# Side-chain swaps in a minibinder against a RidA family protein

The target was a RidA family protein from Actinomycetes.

Target sequence: MSTGAREDHAAPHATRAPHATRVRVTAEPDWYESAGISLGIRVGGLVFTSGQAPVDERGATVGAGDFEAQARRALANLATVLGRAGSGLDRLVKLTVFVTDMAHQDVFARLRAEYYVAPFPAESFVQVAALADPAWLIEIEAIGAVE

Starting minibinder: SLADRLQAKIDALPPKEREEFIKEAKKKLNEIMAAGGLNAENSPEVVALRKAVRRVVDQMRAEREQ

The predicted pose of the binder on its target:
């Protein structure tokens, strides 16, 4: 006897498709539009952001040569993308922080204390050989929980 | 100014209340950023709140390092 049919047919498939649908996160202006990259993609209960560089709304680098200014801008851009998706820095699941010089890790640790909200997100903090613009000292991508 | 009022509040803040201050400031920051666009980060309110959080975080860090 498969009495699971009651539970199996209570929500016959229609609601599962919307959870698999990918929805583009938008902004006006969209600082990644000319690059052909979405700011983020919302799918199910999660949002996946593009790596957020330290750029203004026109895509120009902010804080050249200044790691802390760049990190603050990248975190602010990340917060904007997450917010437009119905998420926020208070609902981070995972971040990956890309830097070009590991010497900046202590500065970033202080920024975590300023920006991150408990329960704190999972994170990788890694040095890379280069980012897409040589002026960028940092780039941050994230996964956030939506509502 | 808002920045001056926040600094006065921080100067009077008992150490045991620092974590709650930071929690409430971050909650307000998240609300503003969720409602705002990219330029919300430059608003005087956001700038003042982040500076206040940084100051209290720095106080807590300095005490741990002593």

Nothing was measured at the bench: all structures and effects on binding were computed.

## Step 1: Arginine in place of Lys26, lysine in place of Arg50

Two basic residues of the binder traded identities. Lys26, on helix 2, had hydrogen-bonded to the backbone of target Ala113 and Tyr116 and rested against Glu114 and Val117. Arg50, on helix 4, had leaned on target Tyr115.

The variant ranked lower than the start. It could not be placed reliably on the target, so its contacts were unknown. Both swaps preserved charge, which suggested that side-chain shape mattered at one or both sites.

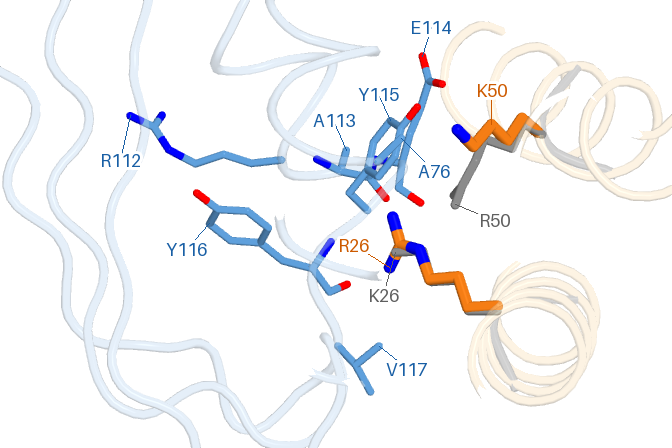
Arginine in place of Lys26 and lysine in place of Arg50, overlaid on the earlier pose, with old side chains gray, new ones orange and target residues, including Ala113 to Val117, blue. Dashes in these pictures mark polar contacts in a single prediction; only those that persist from model to model count as bonds in the text.

## Step 2: Arginine in place of Lys26

This step changed only binder Lys26, the partner of the target backbone at Ala113 and Tyr116.

Predicted affinity fell relative to the start, and no dependable binding arrangement emerged. Arginine's broad, flat guanidinium group may have fitted poorly where the slimmer lysine had lain.

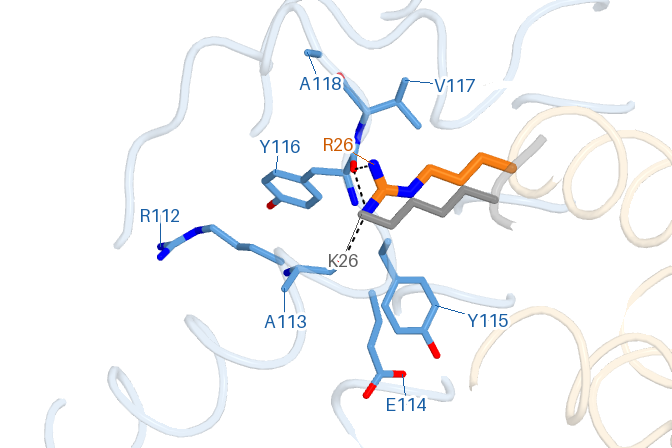
Arginine in place of Lys26, beside target Ala113, Glu114, Tyr116 and Val117.

## Step 3: Aspartate in place of Val53, serine in place of Arg61

Both swaps lay on binder helix 4. Val53 had touched target Glu114, while Arg61 had sat against target Arg110 despite their shared positive charge.

Compared with the start, the pair was expected to hurt. The modelled complex was uncertain, but putting a carboxylate beside target Glu114 plausibly cost more than separating the arginines gained. Neither swap was tried alone.

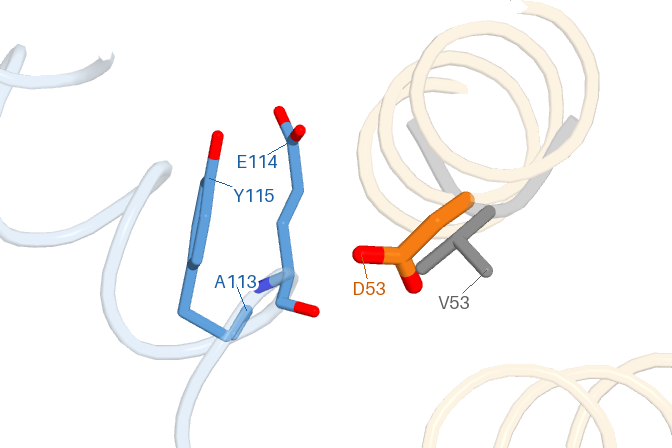
Aspartate in place of Val53, overlaid on the earlier pose near target Ala113, Glu114 and Tyr115.

## Step 4: Glutamate in place of Arg54

This swap reversed a charge on helix 4. Binder Arg54 had contacted target Glu114 and stood close to the positive target Arg72.

The predicted effect was negative against the start. Without a trustworthy pose the reason could only be inferred: an acid might have suited Arg72, but it also risked repulsion from Glu114.

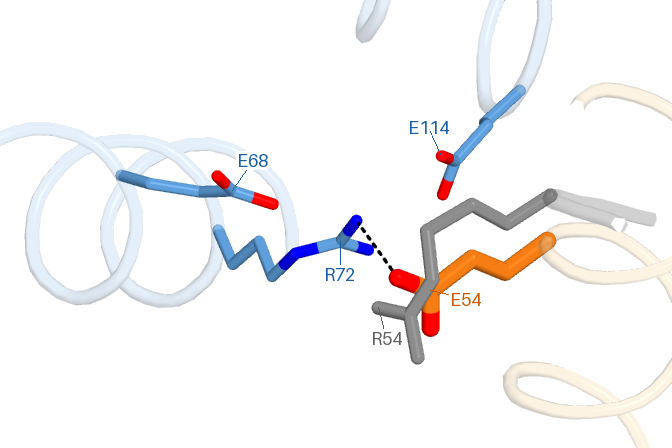
Glutamate in place of Arg54, among target Glu68, Arg72 and Glu114.

## Step 5: Glutamine in place of Ala34, aspartate in place of Arg54

Binder Ala34, on helix 2, had only grazed target Gly83. It was enlarged while Arg54, which had lain against target Glu114, became a short acid.

Together the swaps were predicted to diminish binding, so the start remained the best design so far. The new contacts were unresolved. The result fitted the idea that position 54 disfavored negative charge, although the glutamine could have contributed.

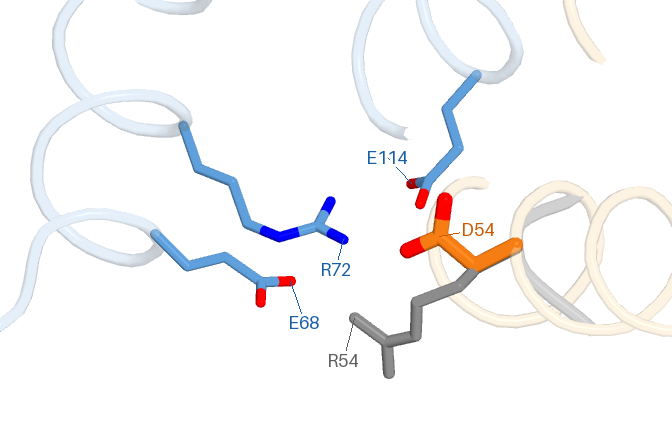
Aspartate in place of Arg54, overlaid on the earlier pose with target Glu68, Arg72 and Glu114.

## Step 6: Proline in place of Leu38

Proline replaced a leucine on binder helix 3 that had packed against target Trp31, Glu57 and Asn77.

This variant ranked higher than the start and became the best design so far. Pro38 kept target Trp31 and Asn77 as neighbors and added Arg73, Ala76 and Thr80. Binder Met33 gained contact with target Ala76 and a backbone hydrogen bond to Thr80, and binder Asn39 hydrogen-bonded to target Arg73, though binder Asn30 lost touch with target Asp90. The compact, rigid ring probably let this region settle more closely against the target helix.

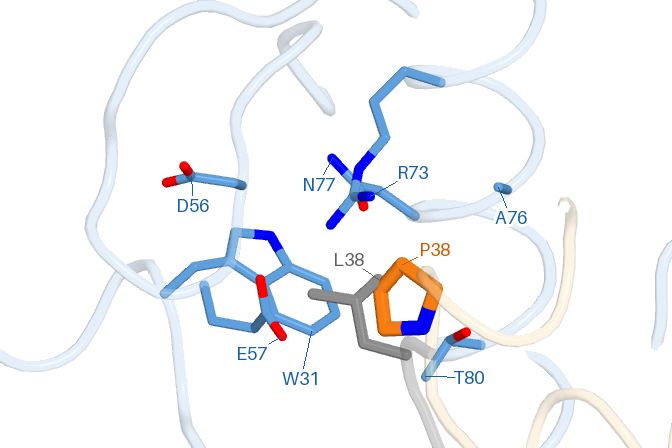
Proline in place of Leu38, with target Trp31, Arg73, Ala76, Asn77 and Thr80.

## Step 7: Asparagine in place of Glu41

In the Pro38 design, Glu41 on binder helix 3 had touched target Ala76 and Tyr115 and hydrogen-bonded to the tyrosine. It became a shorter, neutral amide.

Predicted affinity fell sharply. The binder's position was left in doubt, but asparagine likely lacked the reach or charge to maintain that bond.

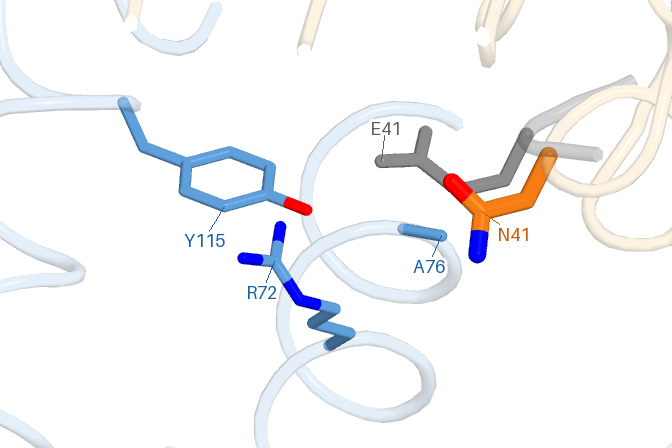
Asparagine in place of Glu41, near target Arg72, Ala76 and Tyr115.

## Step 8: Leucine in place of Met33, phenylalanine in place of Glu41

Binder Met33, on helix 2, had covered target Ala76 and Ala79 and made a backbone hydrogen bond to Thr80. It was swapped along with binder Glu41, the partner of target Tyr115.

The combination ranked far lower than the Pro38 design and yielded no credible pose. Phenylalanine could not reproduce glutamate's hydrogen bond, and branched leucine may have fitted the alanines less well, but their effects could not be separated.

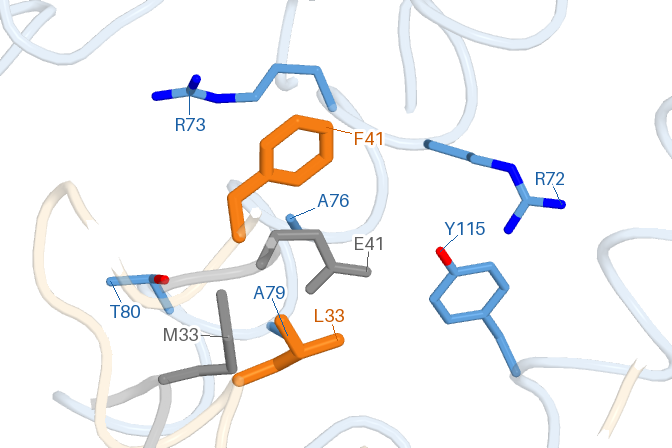
Leucine in place of Met33 and phenylalanine in place of Glu41, with target Ala76, Ala79, Thr80 and Tyr115.

## Step 9: Leucine in place of Ile22

On binder helix 2, Ile22 had rested on target Val117. The swap moved the side chain's branch point without altering its size.

The change was predicted to boost binding, and Leu22 joined Pro38 in the best design so far. The leucine itself made no consistent target contact. Elsewhere, binder Arg54 gained a salt bridge to target Glu68, while binder Met33 lost its hydrogen bond to target Thr80. These mixed changes did not clearly explain the gain.

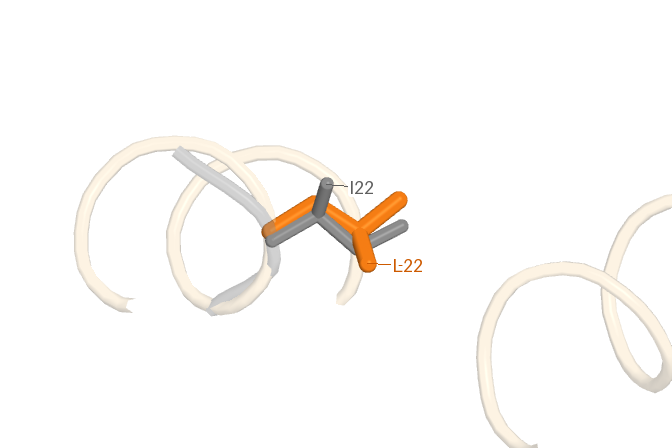
Leucine in place of Ile22, with the old binder overlaid on the new pose and no target residue near enough to draw.

## Step 10: Glutamate in place of Met33

An acid replaced the binder methionine that had lain across target Ala76 and Ala79.

Against the best design so far, the predicted effect was strongly negative. No reliable complex was obtained. The two alanines offered only methyl groups, so a carboxylate there would probably have shed water without finding a polar partner.

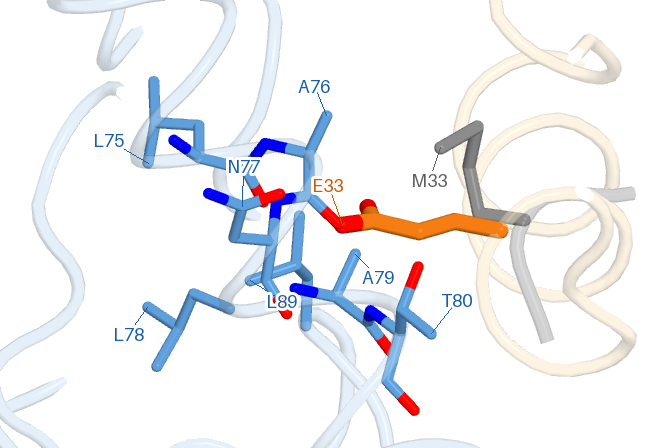
Glutamate in place of Met33, overlaid on the earlier pose beside target Ala76, Ala79 and Thr80.

## Step 11: Isoleucine in place of Arg50

Binder Arg50 had by now both touched and hydrogen-bonded to target Tyr115, close to the like charge of target Arg72. Isoleucine made the position nonpolar.

Predicted affinity was essentially unchanged, and the swap was not kept. Ile50 lay against target Arg72 and Glu114, while binder Leu29 and Met33 took up contact with Tyr115. New packing and reduced repulsion may have offset the missing hydrogen bond and some lost contacts around binder Pro38.

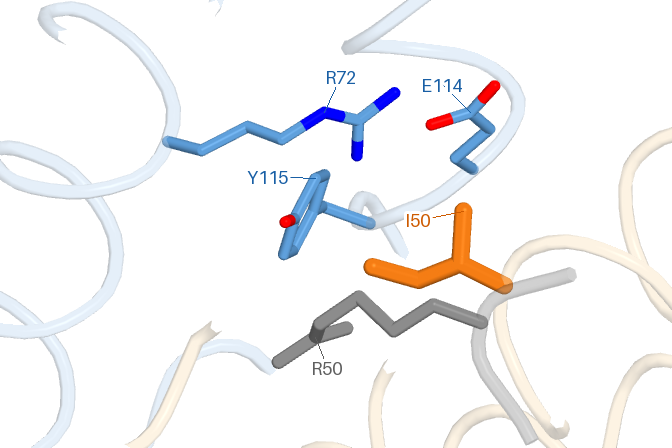
Isoleucine in place of Arg50, with target Arg72, Glu114 and Tyr115.

## Step 12: Serine in place of Glu41

A small hydroxyl side chain replaced binder Glu41, which had contacted target Ala76 and hydrogen-bonded to Tyr115.

This swap was expected to hurt the best design so far badly. Ser41 merely brushed Ala76, and binder Arg50 also lost its hydrogen bond to Tyr115. As with asparagine and phenylalanine, the likely problem was the absence of a long side chain able to accept a hydrogen bond from the tyrosine.

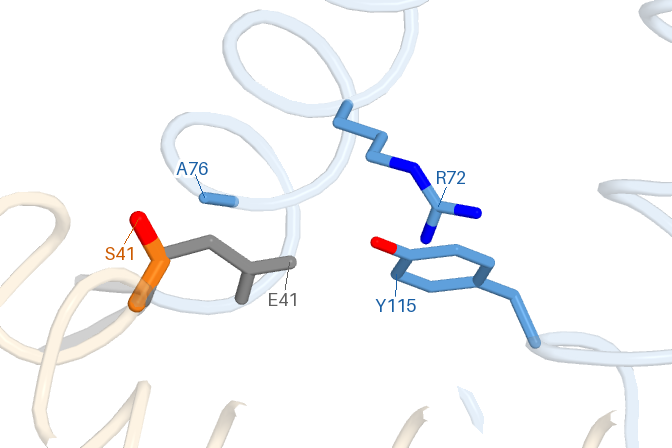
Serine in place of Glu41, near target Arg72, Ala76 and Tyr115.

## Step 13: Tyrosine in place of both Lys26 and Pro38

Two aromatic rings entered the binder. Lys26 had bonded to the backbone of target Ala113 and Tyr116, and Pro38 had nestled among target Trp31, Ala76, Asn77 and Thr80.

The variant ranked much lower than the best design so far, and its placement was uncertain. Crowding at either site was plausible, but neither tyrosine could be blamed individually.

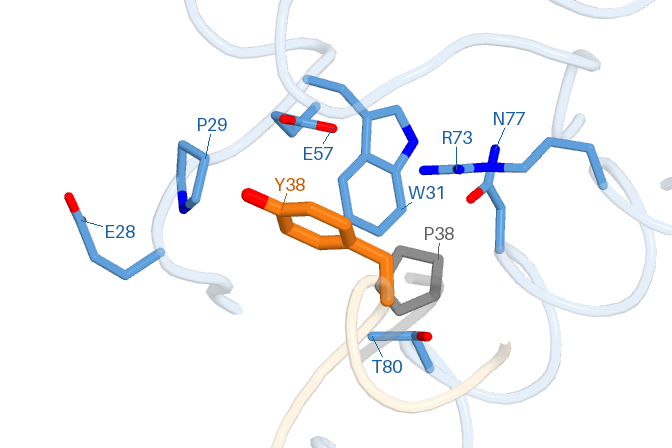
Tyrosine in place of Pro38, with target Trp31, Glu57, Arg73, Asn77 and Thr80.

## Step 14: Lysine in place of Arg50

This swap kept the positive charge of binder Arg50, which had packed against and hydrogen-bonded to target Tyr115 near Arg72.

Lysine was predicted to diminish binding greatly, and the best design so far stayed as it was. The contacts could not be established. Since isoleucine had been tolerated, charge was evidently dispensable. Lysine perhaps retained the repulsion from Arg72 while matching neither arginine's hydrogen bonding nor isoleucine's packing.

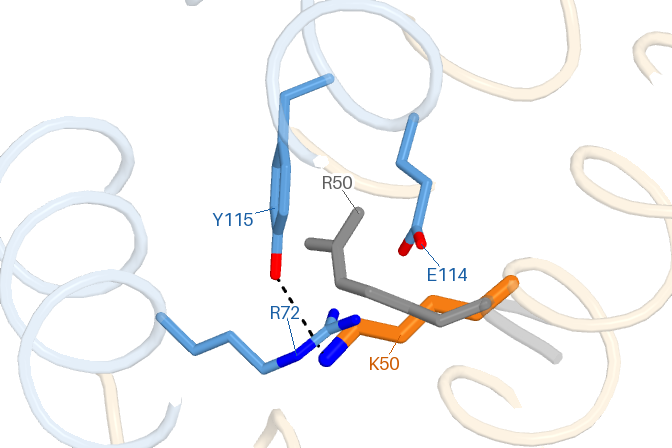
Lysine in place of Arg50, beside target Arg72, Glu114 and Tyr115.

## Step 15: Leucine in place of Gly37, lysine in place of Arg54

Gly37, in a binder loop, had lightly touched target Thr80. Binder Arg54 had formed salt bridges with target Glu68 and Glu114, but had also stood near target Arg72 and Arg110.

Predicted affinity rose, and both swaps entered the best design so far. Leu37 found no lasting partner. Lys54 lay against Glu114 without the salt bridges or the nearby like charges, and binder Val57 also reached Glu114. Relief of repulsion may have helped, though neither swap was isolated.

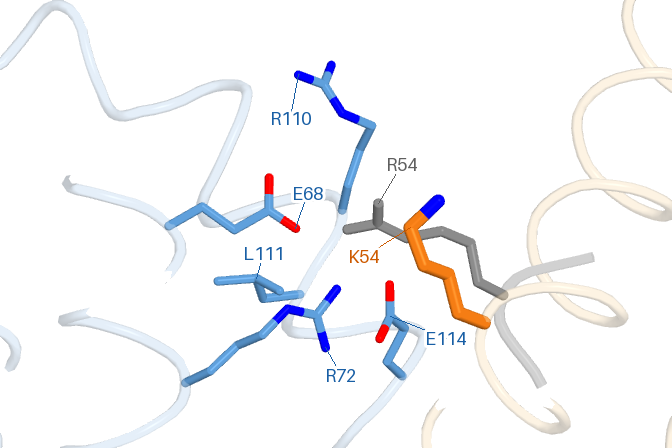
Lysine in place of Arg54, among target Glu68, Arg72, Arg110 and Glu114.

## Step 16: Methionine in place of Lys26, glycine in place of Leu37

Binder Lys26 had still bonded to the backbone of target Ala113 and Tyr116 and touched Glu114 and Val117. It became methionine, while binder Leu37, which had lacked a stable contact, reverted to glycine.

The pair was expected to help and was kept. The binder shifted, bringing Met26 against target Leu89, Asp90 and Val117. Binder Leu22 reached Val117, binder Asn30 hydrogen-bonded to Asp90, and binder Met33 regained its bond to target Thr80, while helix 4 lost some packing. A flexible, nonpolar chain plausibly suited the Leu89 and Val117 patch, although the glycine may also have eased the shift.

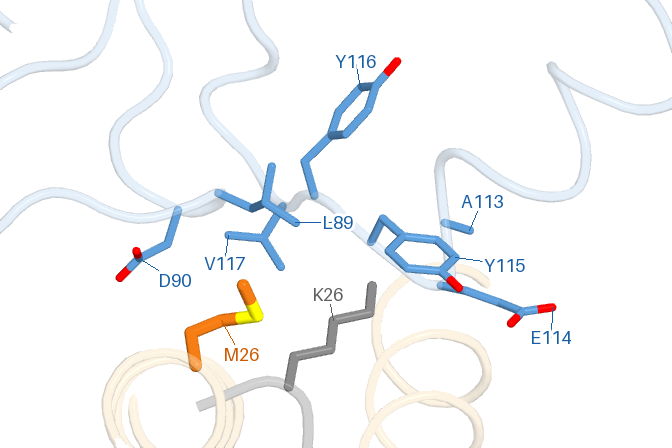
Methionine in place of Lys26, with target Leu89, Asp90, Ala113 and Val117.

## The final design

The best design overall came from step 16 and ranked far higher than the start, with a confidently predicted interface. It carried leucine in place of Ile22, methionine in place of Lys26, proline in place of Leu38 and lysine in place of Arg54.

Final sequence: SLADRLQAKIDALPPKEREEFLKEAMKKLNEIMAAGGPNAENSPEVVALRKAVKRVVDQMRAEREQ

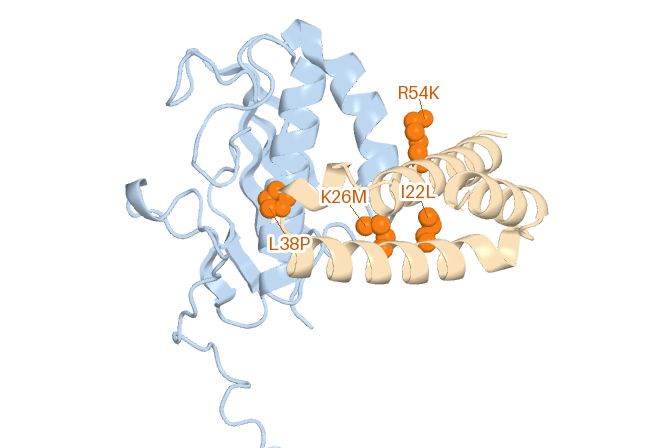
The whole final complex, with the target pale blue, the binder pale orange and side chains that differ from the start as orange spheres.

## What the predictions favored

Along the target helix from Arg73 to Arg84, the predictions favored close, largely nonpolar packing: binder Met33 over target Ala76 and Ala79, binder Ala34 against target Gly83 and Arg84, and a compact proline at binder position 38 beside target Trp31. Binder position 41 called for glutamate, hydrogen-bonded to target Tyr115.

At the target loops bearing Leu89, Asp90 and Val117, the favored binder offered nonpolar Leu22 and Met26, with a hydrogen bond from Asn30. On binder helix 4, position 50 accepted arginine or isoleucine, and Lys54 and Val57 lay against target Ala113. The support for Met26 and Lys54 came only from paired swaps.

In the binder, the predictions argued against acids at positions 33 and 54, and possibly 53, against shortening Glu41, and less certainly against aromatic rings at 26, 38 and 41. They also disfavored arginine at 26 and lysine at 50, where preserving the charge was not enough to preserve predicted binding.